# Minibinder design against a clostridial HMA domain-containing protein

The starting design is a helical, 77-residue minibinder set against an HMA domain-containing protein from Clostridia. Every structure and binding outcome here is computed; none has been measured.

Target sequence: MSSEFRSWRVGGLDSNASRDHLQNSLQEMRSVNDVKVNISERAVSFSFNPEVVSENFIKHTINTLGYSVQENLTKE

Starting binder: DIETVIKLIKSAKDPEEAYLLAQLFLWALWPRAQKEAENAEDEEDAEEEIDKASRRLIRIYNYLIDVIIEVFEERKQ

This is the structural model for those sequences.
């Protein structure tokens, strides 16, 4: 089973409500795991299986939820 | 439509082809969801339409993934 990790800066994380909304929404997605949303850093991180879903689809899901993916924070 | 995508998924030779088909279908739905939100009458309606569109796409995504898993788990037998 493959797994990749991403961490992105996200605009729109203004409150505990927005954190919970984004975290809960992404956790519902198949193949998306270990979702953590950090309001202080305005960031989201997660693991996913790239054989199942592309990171671009996850980015567009975040955009549709009302947040903007701004910067890739993933450490290589 | 989704019934056509499901038929194509069931005809796919391997999971990679099936996941690609699902992504292409969902990618095609994305711009229409955004246009529906932009046509909302006010900001409250726009937020509600965005939330509905997002939840619909996640449900379709999960359903298609579950279909693919079921199809290819049976083929491993």
């Amino acid at each position: 089973m493959s797994s990749e990790f991403r961490s992105w800066r996200v605009g729109g994380l203004d409150s505990n409500a927005s954190r919970d909304h984004l975290q809960n929404s992404l956790q519902e997605m198949r193949s998306v795991n270990d979702v953590k949303v950090n309001i202080s850093e305005r960031a989201v991180s997660f693991s996913f299986n790239p054989e199942v879903v592309s990171e671009n689809f996850i980015k567009h899901t975040i955009n549709t939820l009302g947040y903007s993916v701004q910067e890739n924070l993933t450490k290589e | 439509d989704i019934e056509t995508v499901i038929k194509l998924i069931k005809s796919a030779k391997d999971p990679e082809e099936a996941y690609l088909l699902a992504q292409l279908f969902l990618w095609a739905l994305w711009p229409r969801a955004q246009k529906e939100a932009e046509n909302a009458e006010d900001e409250e309606d726009a937020e509600e339409e965005i939330d509905k569109a997002s939840r619909r796409l996640i449900r379709i995504y999960n359903y298609l993934i579950d279909v693919i898993i079921e199809v290819f788990e049976e083929r491993k037998q």

The binder's second helix lays Leu26, Trp27 and Trp30 along the target helix bearing Phe57, His60, Thr61 and Thr64, while Tyr19 and Gln23 reach the target's Glu51–Ser54 loop. From the third helix, Ile58, Tyr61, Asn62, Ile65 and Asp66 gather around target Met29 and Arg30.

Each candidate is made from, and compared with, the baseline: the best design so far. Residues belong to the binder unless assigned to the target.

## 1. Positions 19, 57 and 62

The replacements are Tyr19 to Ala, Leu57 to Glu and Asn62 to Gln. Tyr19 rests against target Glu51 and Val52, Leu57 has no steady partner, and Asn62 hydrogen-bonds to the target backbone at Glu28 and Arg30. The result is a large predicted loss, and the baseline stays. The candidate cannot be placed reliably on the target, so the cause remains open.

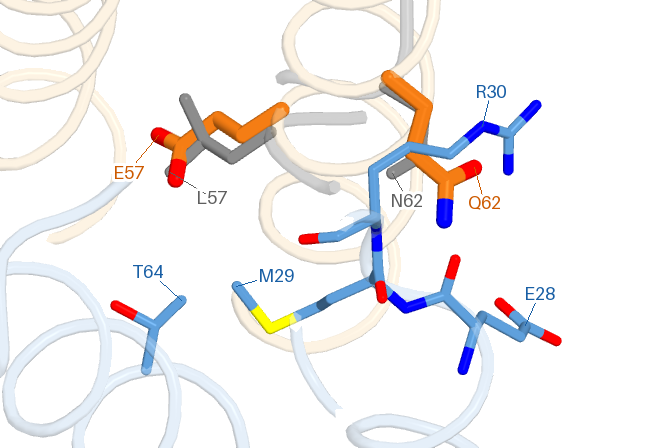
Asn62 to Gln and Leu57 to Glu, overlaid on the earlier pose, with old side chains gray, new ones orange and target Glu28, Met29, Arg30 and Thr64 blue. Dashes in these pictures mark polar contacts in a single prediction; the text follows the consensus of the predictions, so the two can differ.

## 2. Positions 27, 51 and 58

Trp27, against target His60, becomes Ser; Asp51, grazing target His21, becomes Leu; and Ile58, nestled among target Ser25, Met29 and Thr61, becomes Tyr. Predicted affinity is far lower, and the candidate is dropped. No dependable pose emerges, though losing the tryptophan's surface or crowding the isoleucine's site could be responsible.

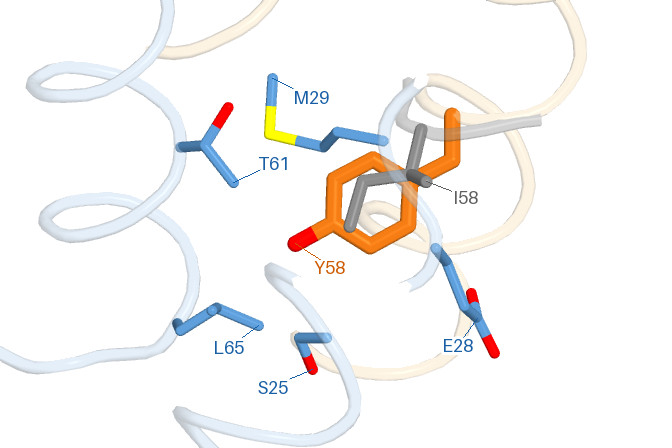
Ile58 to Tyr beside target Ser25, Glu28, Met29, Thr61 and Leu65.

## 3. Positions 30, 42 and 61

This candidate changes Trp30 to Met, Asp42 to Pro and Tyr61 to Phe. Trp30 covers target Phe57, His60, Thr61 and Thr64; Asp42 sits in a loop without steady contacts; Tyr61 touches target Met29, Arg30, Val53 and Phe57. Predicted binding is essentially unchanged, so the baseline stands. Met30 gives up only target Thr64. Phe61 keeps the ring contacts but loses tyrosine's hydrogen bond to the target's Arg30 backbone, which seems dispensable here.

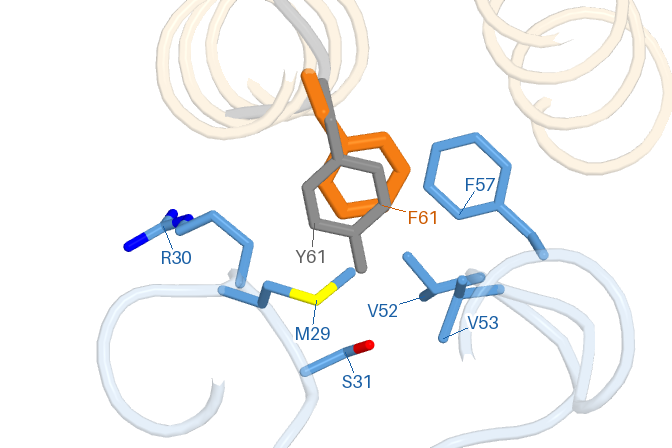
Tyr61 to Phe among target Met29, Arg30, Val53 and Phe57.

## 4. Positions 26 and 61

Leu26 to Val and Tyr61 to Met alter residues that both touch target Phe57. The pair is predicted to improve binding and becomes the baseline. Both still meet that ring, Met61 sheds tyrosine's other contacts, and Arg59 gains a salt bridge to target Glu28. Smaller side chains may let the helices settle differently, but the contacts offer no clear explanation.

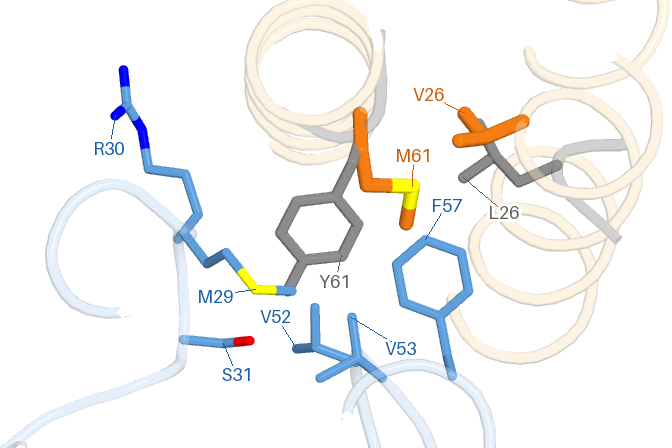
Tyr61 to Met and Leu26 to Val near target Met29, Arg30, Val53 and Phe57.

## 5. Positions 19, 27, 51 and 54

Here Tyr19 goes to Asn, Trp27 to Gln, Asp51 to Ser and Ser54 to Ile. The old residues meet target Val52, His60, His21 and Thr64/Leu65, respectively. The combination is computed to be unfavorable and is set aside. In a shifted pose, Asn19 and Gln27 form hydrogen bonds, but Gln23 loses its bonds to the target loop's backbone. The new polar contacts may not repay that loss and the missing aromatic surface.

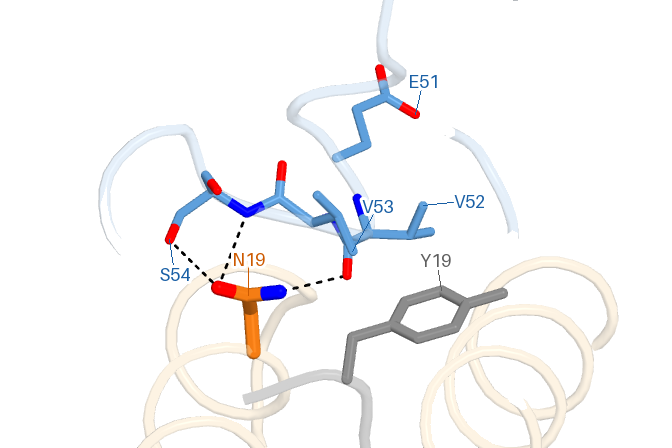
Tyr19 to Asn along target Glu51, Val52, Val53 and Ser54.

## 6. Positions 51 and 61

Asp51, hydrogen-bonded to target His21, becomes His, and Met61, against target Phe57, returns to Tyr. Predicted affinity holds level, and neither replacement is kept. His51 lies against target His21, and Tyr61 recovers its broad contacts and backbone bond. That this brings no predicted gain suggests methionine serves about as well, although His51 could mask a difference.

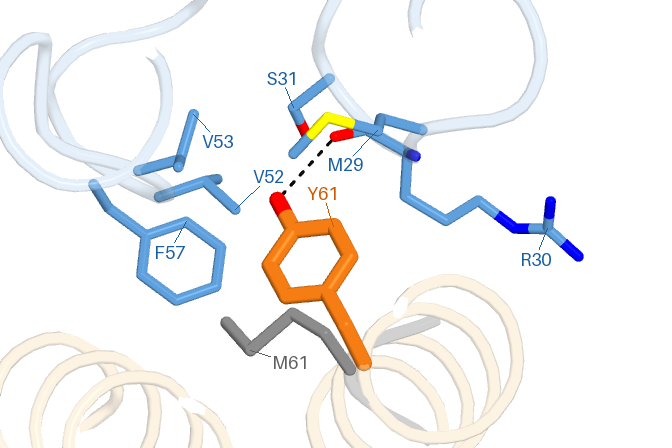
Met61 to Tyr among target Met29, Arg30, Val53 and Phe57.

## 7. Positions 30, 54, 55 and 65

The replacements are Trp30 to Met, Ser54 to Gly, Arg55 to Ala and Ile65 to Val. Trp30 touches target His60 and Thr64, Ser54 bonds to the target's Thr64 backbone, Arg55 skims target Ser25, and Ile65 meets target Arg30 and Val52. The predicted effect is neutral, leaving the baseline in place. Met30 reaches target Phe57, His60 and Thr61, and Val65 keeps isoleucine's partners. Fresh nonpolar contacts with target Leu65 may offset the loss of Ser54's bond and Arg59's salt bridge.

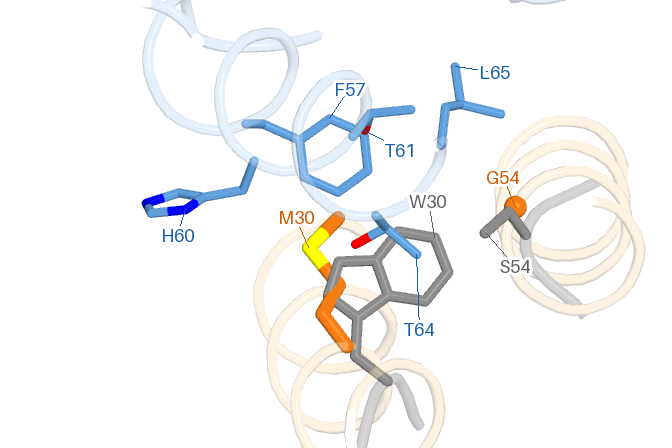
Trp30 to Met and Ser54 to Gly along target Phe57, His60, Thr61, Thr64 and Leu65.

## 8. Positions 23, 26 and 30

Gln23 to Ile replaces a side chain hydrogen-bonded to target Val52 and Ser54. With it come Val26 to Arg, beside target Phe57, and Trp30 to Met, over target His60 and Thr64. These are predicted to impair binding and are discarded. The binder shifts, with Ile23 against target Phe57 and His60 and Arg26 bonding to target His60 and Thr64. Isoleucine's side chain cannot hydrogen-bond, which may release the loop.

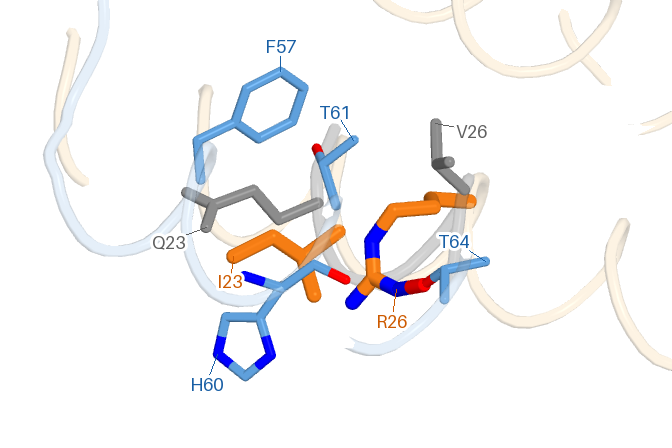
Gln23 to Ile and Val26 to Arg near target Phe57, His60, Thr61 and Thr64, with the old binder overlaid on the new pose.

## 9. Positions 19, 27, 30 and 61

Tyr19 becomes Asp, Trp27 becomes Tyr, Trp30 becomes Thr and Met61 becomes Phe. Their respective target partners are Val52, His60, His60/Thr64 and Phe57. A large predicted loss follows, and the baseline stays. Thr30 bonds to target His60 and Thr64, but Gln23 loses its hold on the loop backbone. Phe61 was tolerated earlier, so likelier causes include the short Thr30 and the acidic Asp19 near target Glu51.

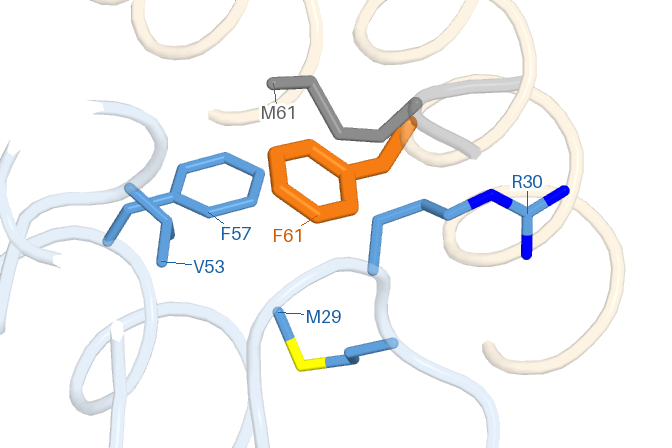
Met61 to Phe among target Met29, Arg30, Val53 and Phe57.

## 10. Positions 23, 54 and 58

This candidate takes Gln23 to Ser, Ser54 to Thr and Ile58 to Val. Gln23 grips the target's Val52–Ser54 stretch, Ser54 meets target Thr64 and Leu65, and Ile58 spans target Ser25, Glu28, Met29 and Thr61. Predicted affinity is much lower, so nothing carries forward. As the pose moves, Ser23 ends up by target Phe57 and His60, Thr54 turns to target His21, and Val58 loses target Met29 and Thr61. Ser23 and Val58 may be too short for their sites.

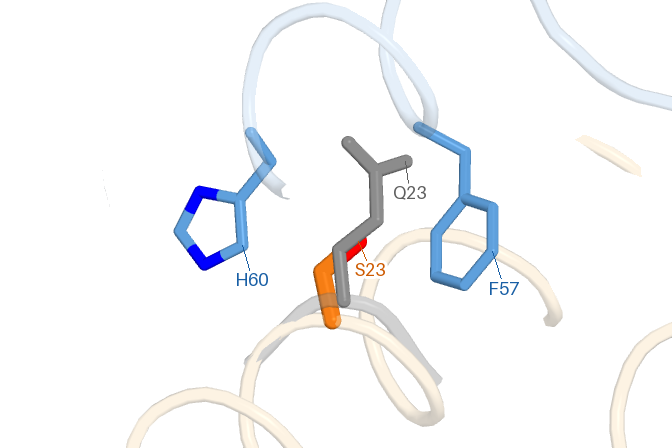
Gln23 to Ser near target Phe57 and His60, with the old binder overlaid on the new pose.

## 11. Positions 30, 50, 51 and 61

Trp30 to Met and Ile50 to Arg join the Asp51 to His and Met61 to Tyr pair from candidate 6. Trp30 covers target His60 and Thr64, Ile50 brushes target Thr64, and the other two meet target His21 and Phe57. The set gives a predicted gain and becomes the baseline. Met30 fits against target Phe57, His60 and Thr61, Arg50 grazes target Gly66, and His51 and Tyr61 sit as in candidate 6. Since that pair alone was neutral, Met30, Arg50 or their interplay with it probably makes the difference.

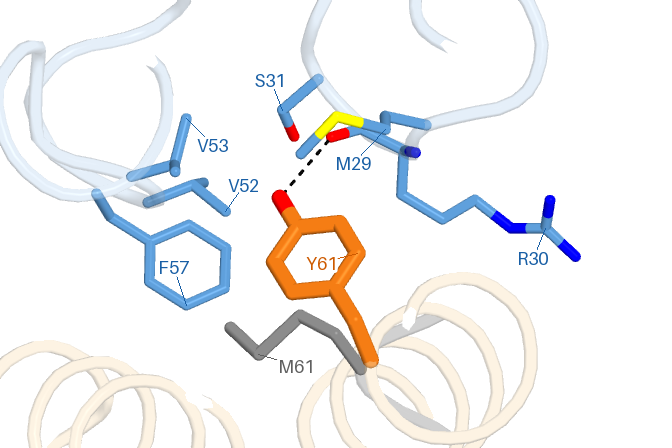
Met61 to Tyr beside target Met29, Arg30, Ser31, Val52, Val53 and Phe57.

## 12. Positions 58, 61 and 66

Ile58 to Val, Tyr61 to Val and Asp66 to Leu all face the target's Met29–Arg30 region, where Asp66 forms a salt bridge with target Arg30. They are predicted to diminish binding and are not retained. The pose shifts, Val58 loses target Met29, Val61 keeps only target Met29 and Phe57, and Leu66 touches the arginine without pairing its charge. Reduced filling and the missing salt bridge could both contribute.

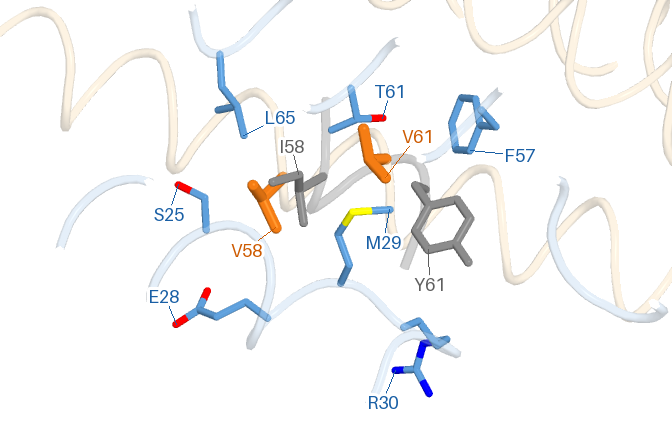
Tyr61 to Val and Ile58 to Val near target Ser25, Glu28, Met29, Arg30 and Phe57.

## 13. Positions 34, 57 and 61

Gln34 becomes Leu, Leu57 becomes Pro and Tyr61 becomes Asp. The first two only skim the area of target Thr64, whereas Tyr61 lies between target Met29 and Phe57. Predicted affinity is lower, and the baseline holds. In a displaced pose, Leu34 reaches target Thr64 and Gly66, and Asp61 bonds to target Thr61. A charge in this largely nonpolar site is probably costly, and proline may distort the third helix.

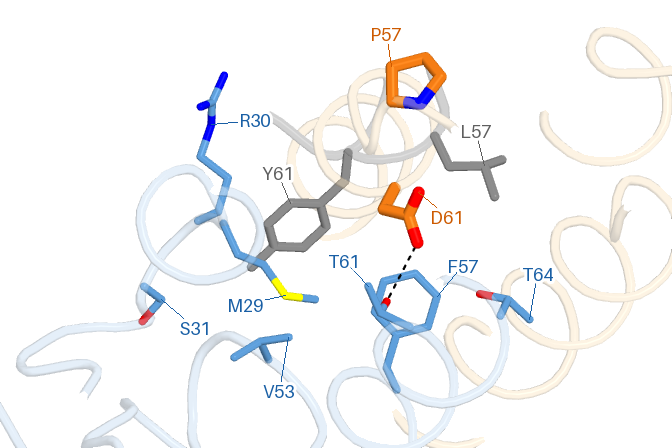
Tyr61 to Asp and Leu57 to Pro near target Met29, Arg30, Phe57, Thr61 and Thr64.

## 14. Positions 30 and 65

Met30, against target Phe57, His60 and Thr61, changes to Ile, and Ile65, against target Arg30 and Val52, changes to Leu. Binding is predicted to be sharply impaired, and the pair is dropped. Ile30 retains only target His60, and both Leu65 and Tyr61 lose target Arg30. Shape seems to matter beyond hydrophobicity: like threonine, isoleucine branches near the backbone and lacks methionine's reach, though Leu65 may share the blame.

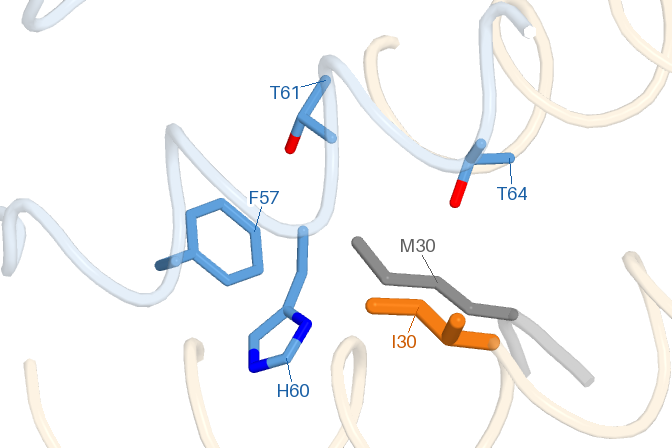
Met30 to Ile facing target Phe57, His60, Thr61 and Thr64.

## 15. Positions 15, 31 and 54

The replacements are Pro15 to Glu, Pro31 to Asn and Ser54 to Gly. Neither proline has a steady target partner, and Ser54 touches target Leu65. The trio is computed to be favorable and becomes the baseline. Asn31 bonds to target His60, Trp27 extends to target Asn56 and Phe57, and Met30 adds target Thr64. Glu15 finds no partner, and Gly54 makes only faint contact. Removing a mid-helix proline may let the second helix lie closer, though no replacement is tested alone.

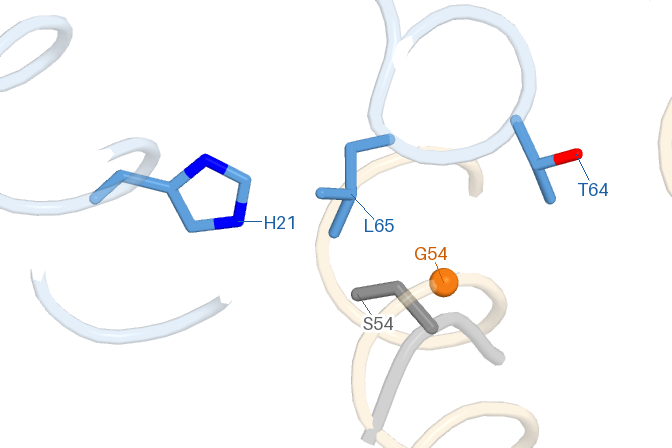
Ser54 to Gly near target His21, Thr64 and Leu65.

## 16. Positions 23, 59 and 65

Gln23, bonded to target Val52 and Ser54, becomes Arg; Arg59, paired with target Glu28, becomes His; and Ile65, against target Arg30, becomes Val. There is little predicted change, so the baseline remains. Arg23 still bonds to the target's Val52 backbone, His59 bonds to target Glu28, and Val65 meets target Arg30 and Val52. Each appears to preserve enough of its predecessor's role.

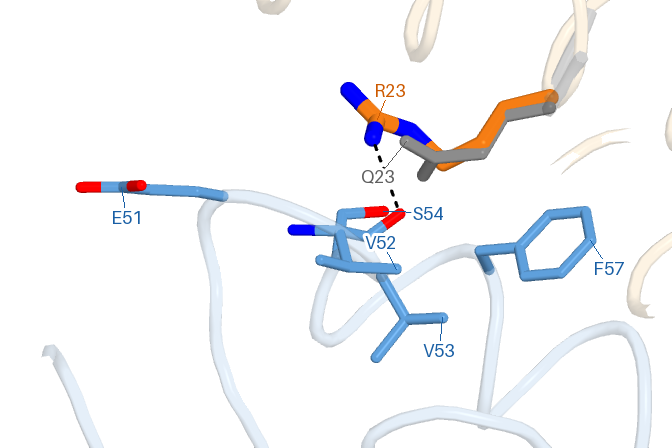
Gln23 to Arg beside target Glu51, Val52, Val53, Ser54 and Phe57.

## 17. Positions 38, 55 and 56

This candidate changes Glu38 to Arg, Arg55 to Ala and Arg56 to Ile. Only Arg55 has steady contacts, bonding to target Ser25, pairing with target Glu28 and touching target Leu65. The set is predicted to boost binding and becomes the baseline. None of the new residues engages the target steadily, and Arg59 also loses its salt bridge, while Arg50 gains target Leu65 and Ile65 regains target Val52. The contacts do not readily explain the result; an effect on the binder's own fold is possible.

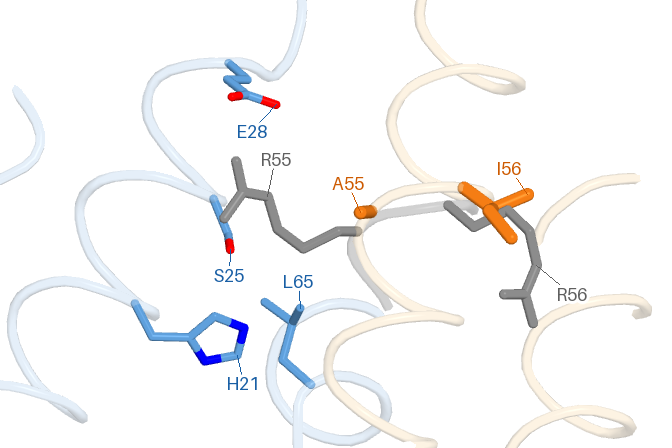
Arg55 to Ala and Arg56 to Ile near target His21, Ser25, Glu28 and Leu65.

## 18. Positions 26, 50, 51 and 58

Val26 goes to Glu, Arg50 to Ile, His51 to Arg and Ile58 to Val. Their respective target partners are Phe57, Leu65/Gly66, His21 and the patch around Met29 and Thr61. The outcome is a steep predicted loss, and the baseline is kept. Glu26 puts a charge against the phenyl ring, Ile50 makes only glancing contact, Arg51 lacks histidine's hydrogen bond, and Val58 loses target Ser25 and Thr61. Several small misfits may add up.

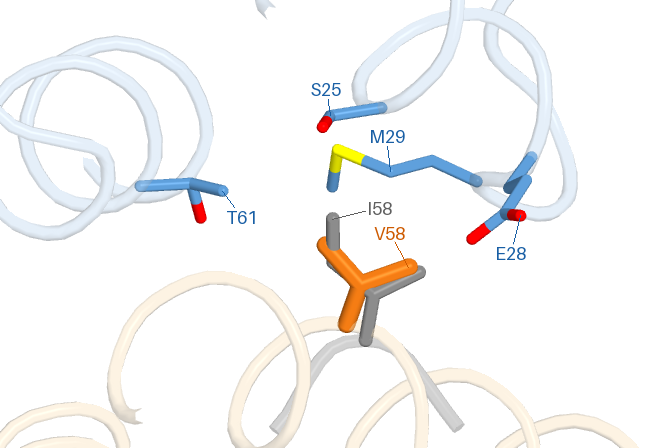
Ile58 to Val facing target Ser25, Glu28, Met29 and Thr61.

## The resulting design

Candidate 17 is the best overall, with a confidently modelled interface and predicted affinity far above the start.

Final binder: DIETVIKLIKSAKDEEEAYLLAQLFVWALMNRAQKEARNAEDEEDAEEERHKAGAILIRIYNYLIDVIIEVFEERKQ

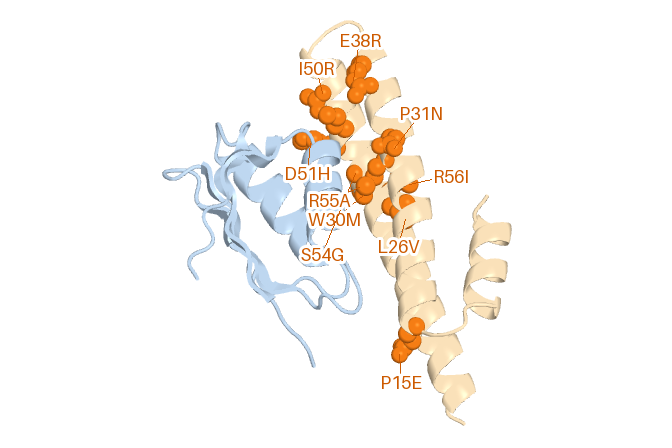
The final complex, with the target pale blue, the binder pale orange and side chains that differ from the start as orange spheres.

## What this target wants

The predictions favor nonpolar cover around target Phe57 and Met29: Val at binder position 26, Trp at 27, Met or Trp at 30, Ile at 58, and Tyr, Phe or Met at 61. Ile or Val suits position 65.

Around that core, they favor Tyr19 and a long hydrogen-bond donor, Gln or Arg, at 23 for the target's Glu51–Ser54 loop. Asn62 and Asp66 hold the backbone and charge of target Arg30. The final design also sets Asn31 by target His60, His51 by target His21 and Arg50 by target Leu65, with a small residue at 54. Salt bridges to target Glu28 appear expendable.

Predicted losses accompany charges at 26 or 61, Thr or Ile at 30, Val or Tyr at 58, Ile or Thr at 54, Leu at 65, and small residues at 19, 23 or 27. Because replacements always come in groups, these are patterns rather than proven single-residue effects.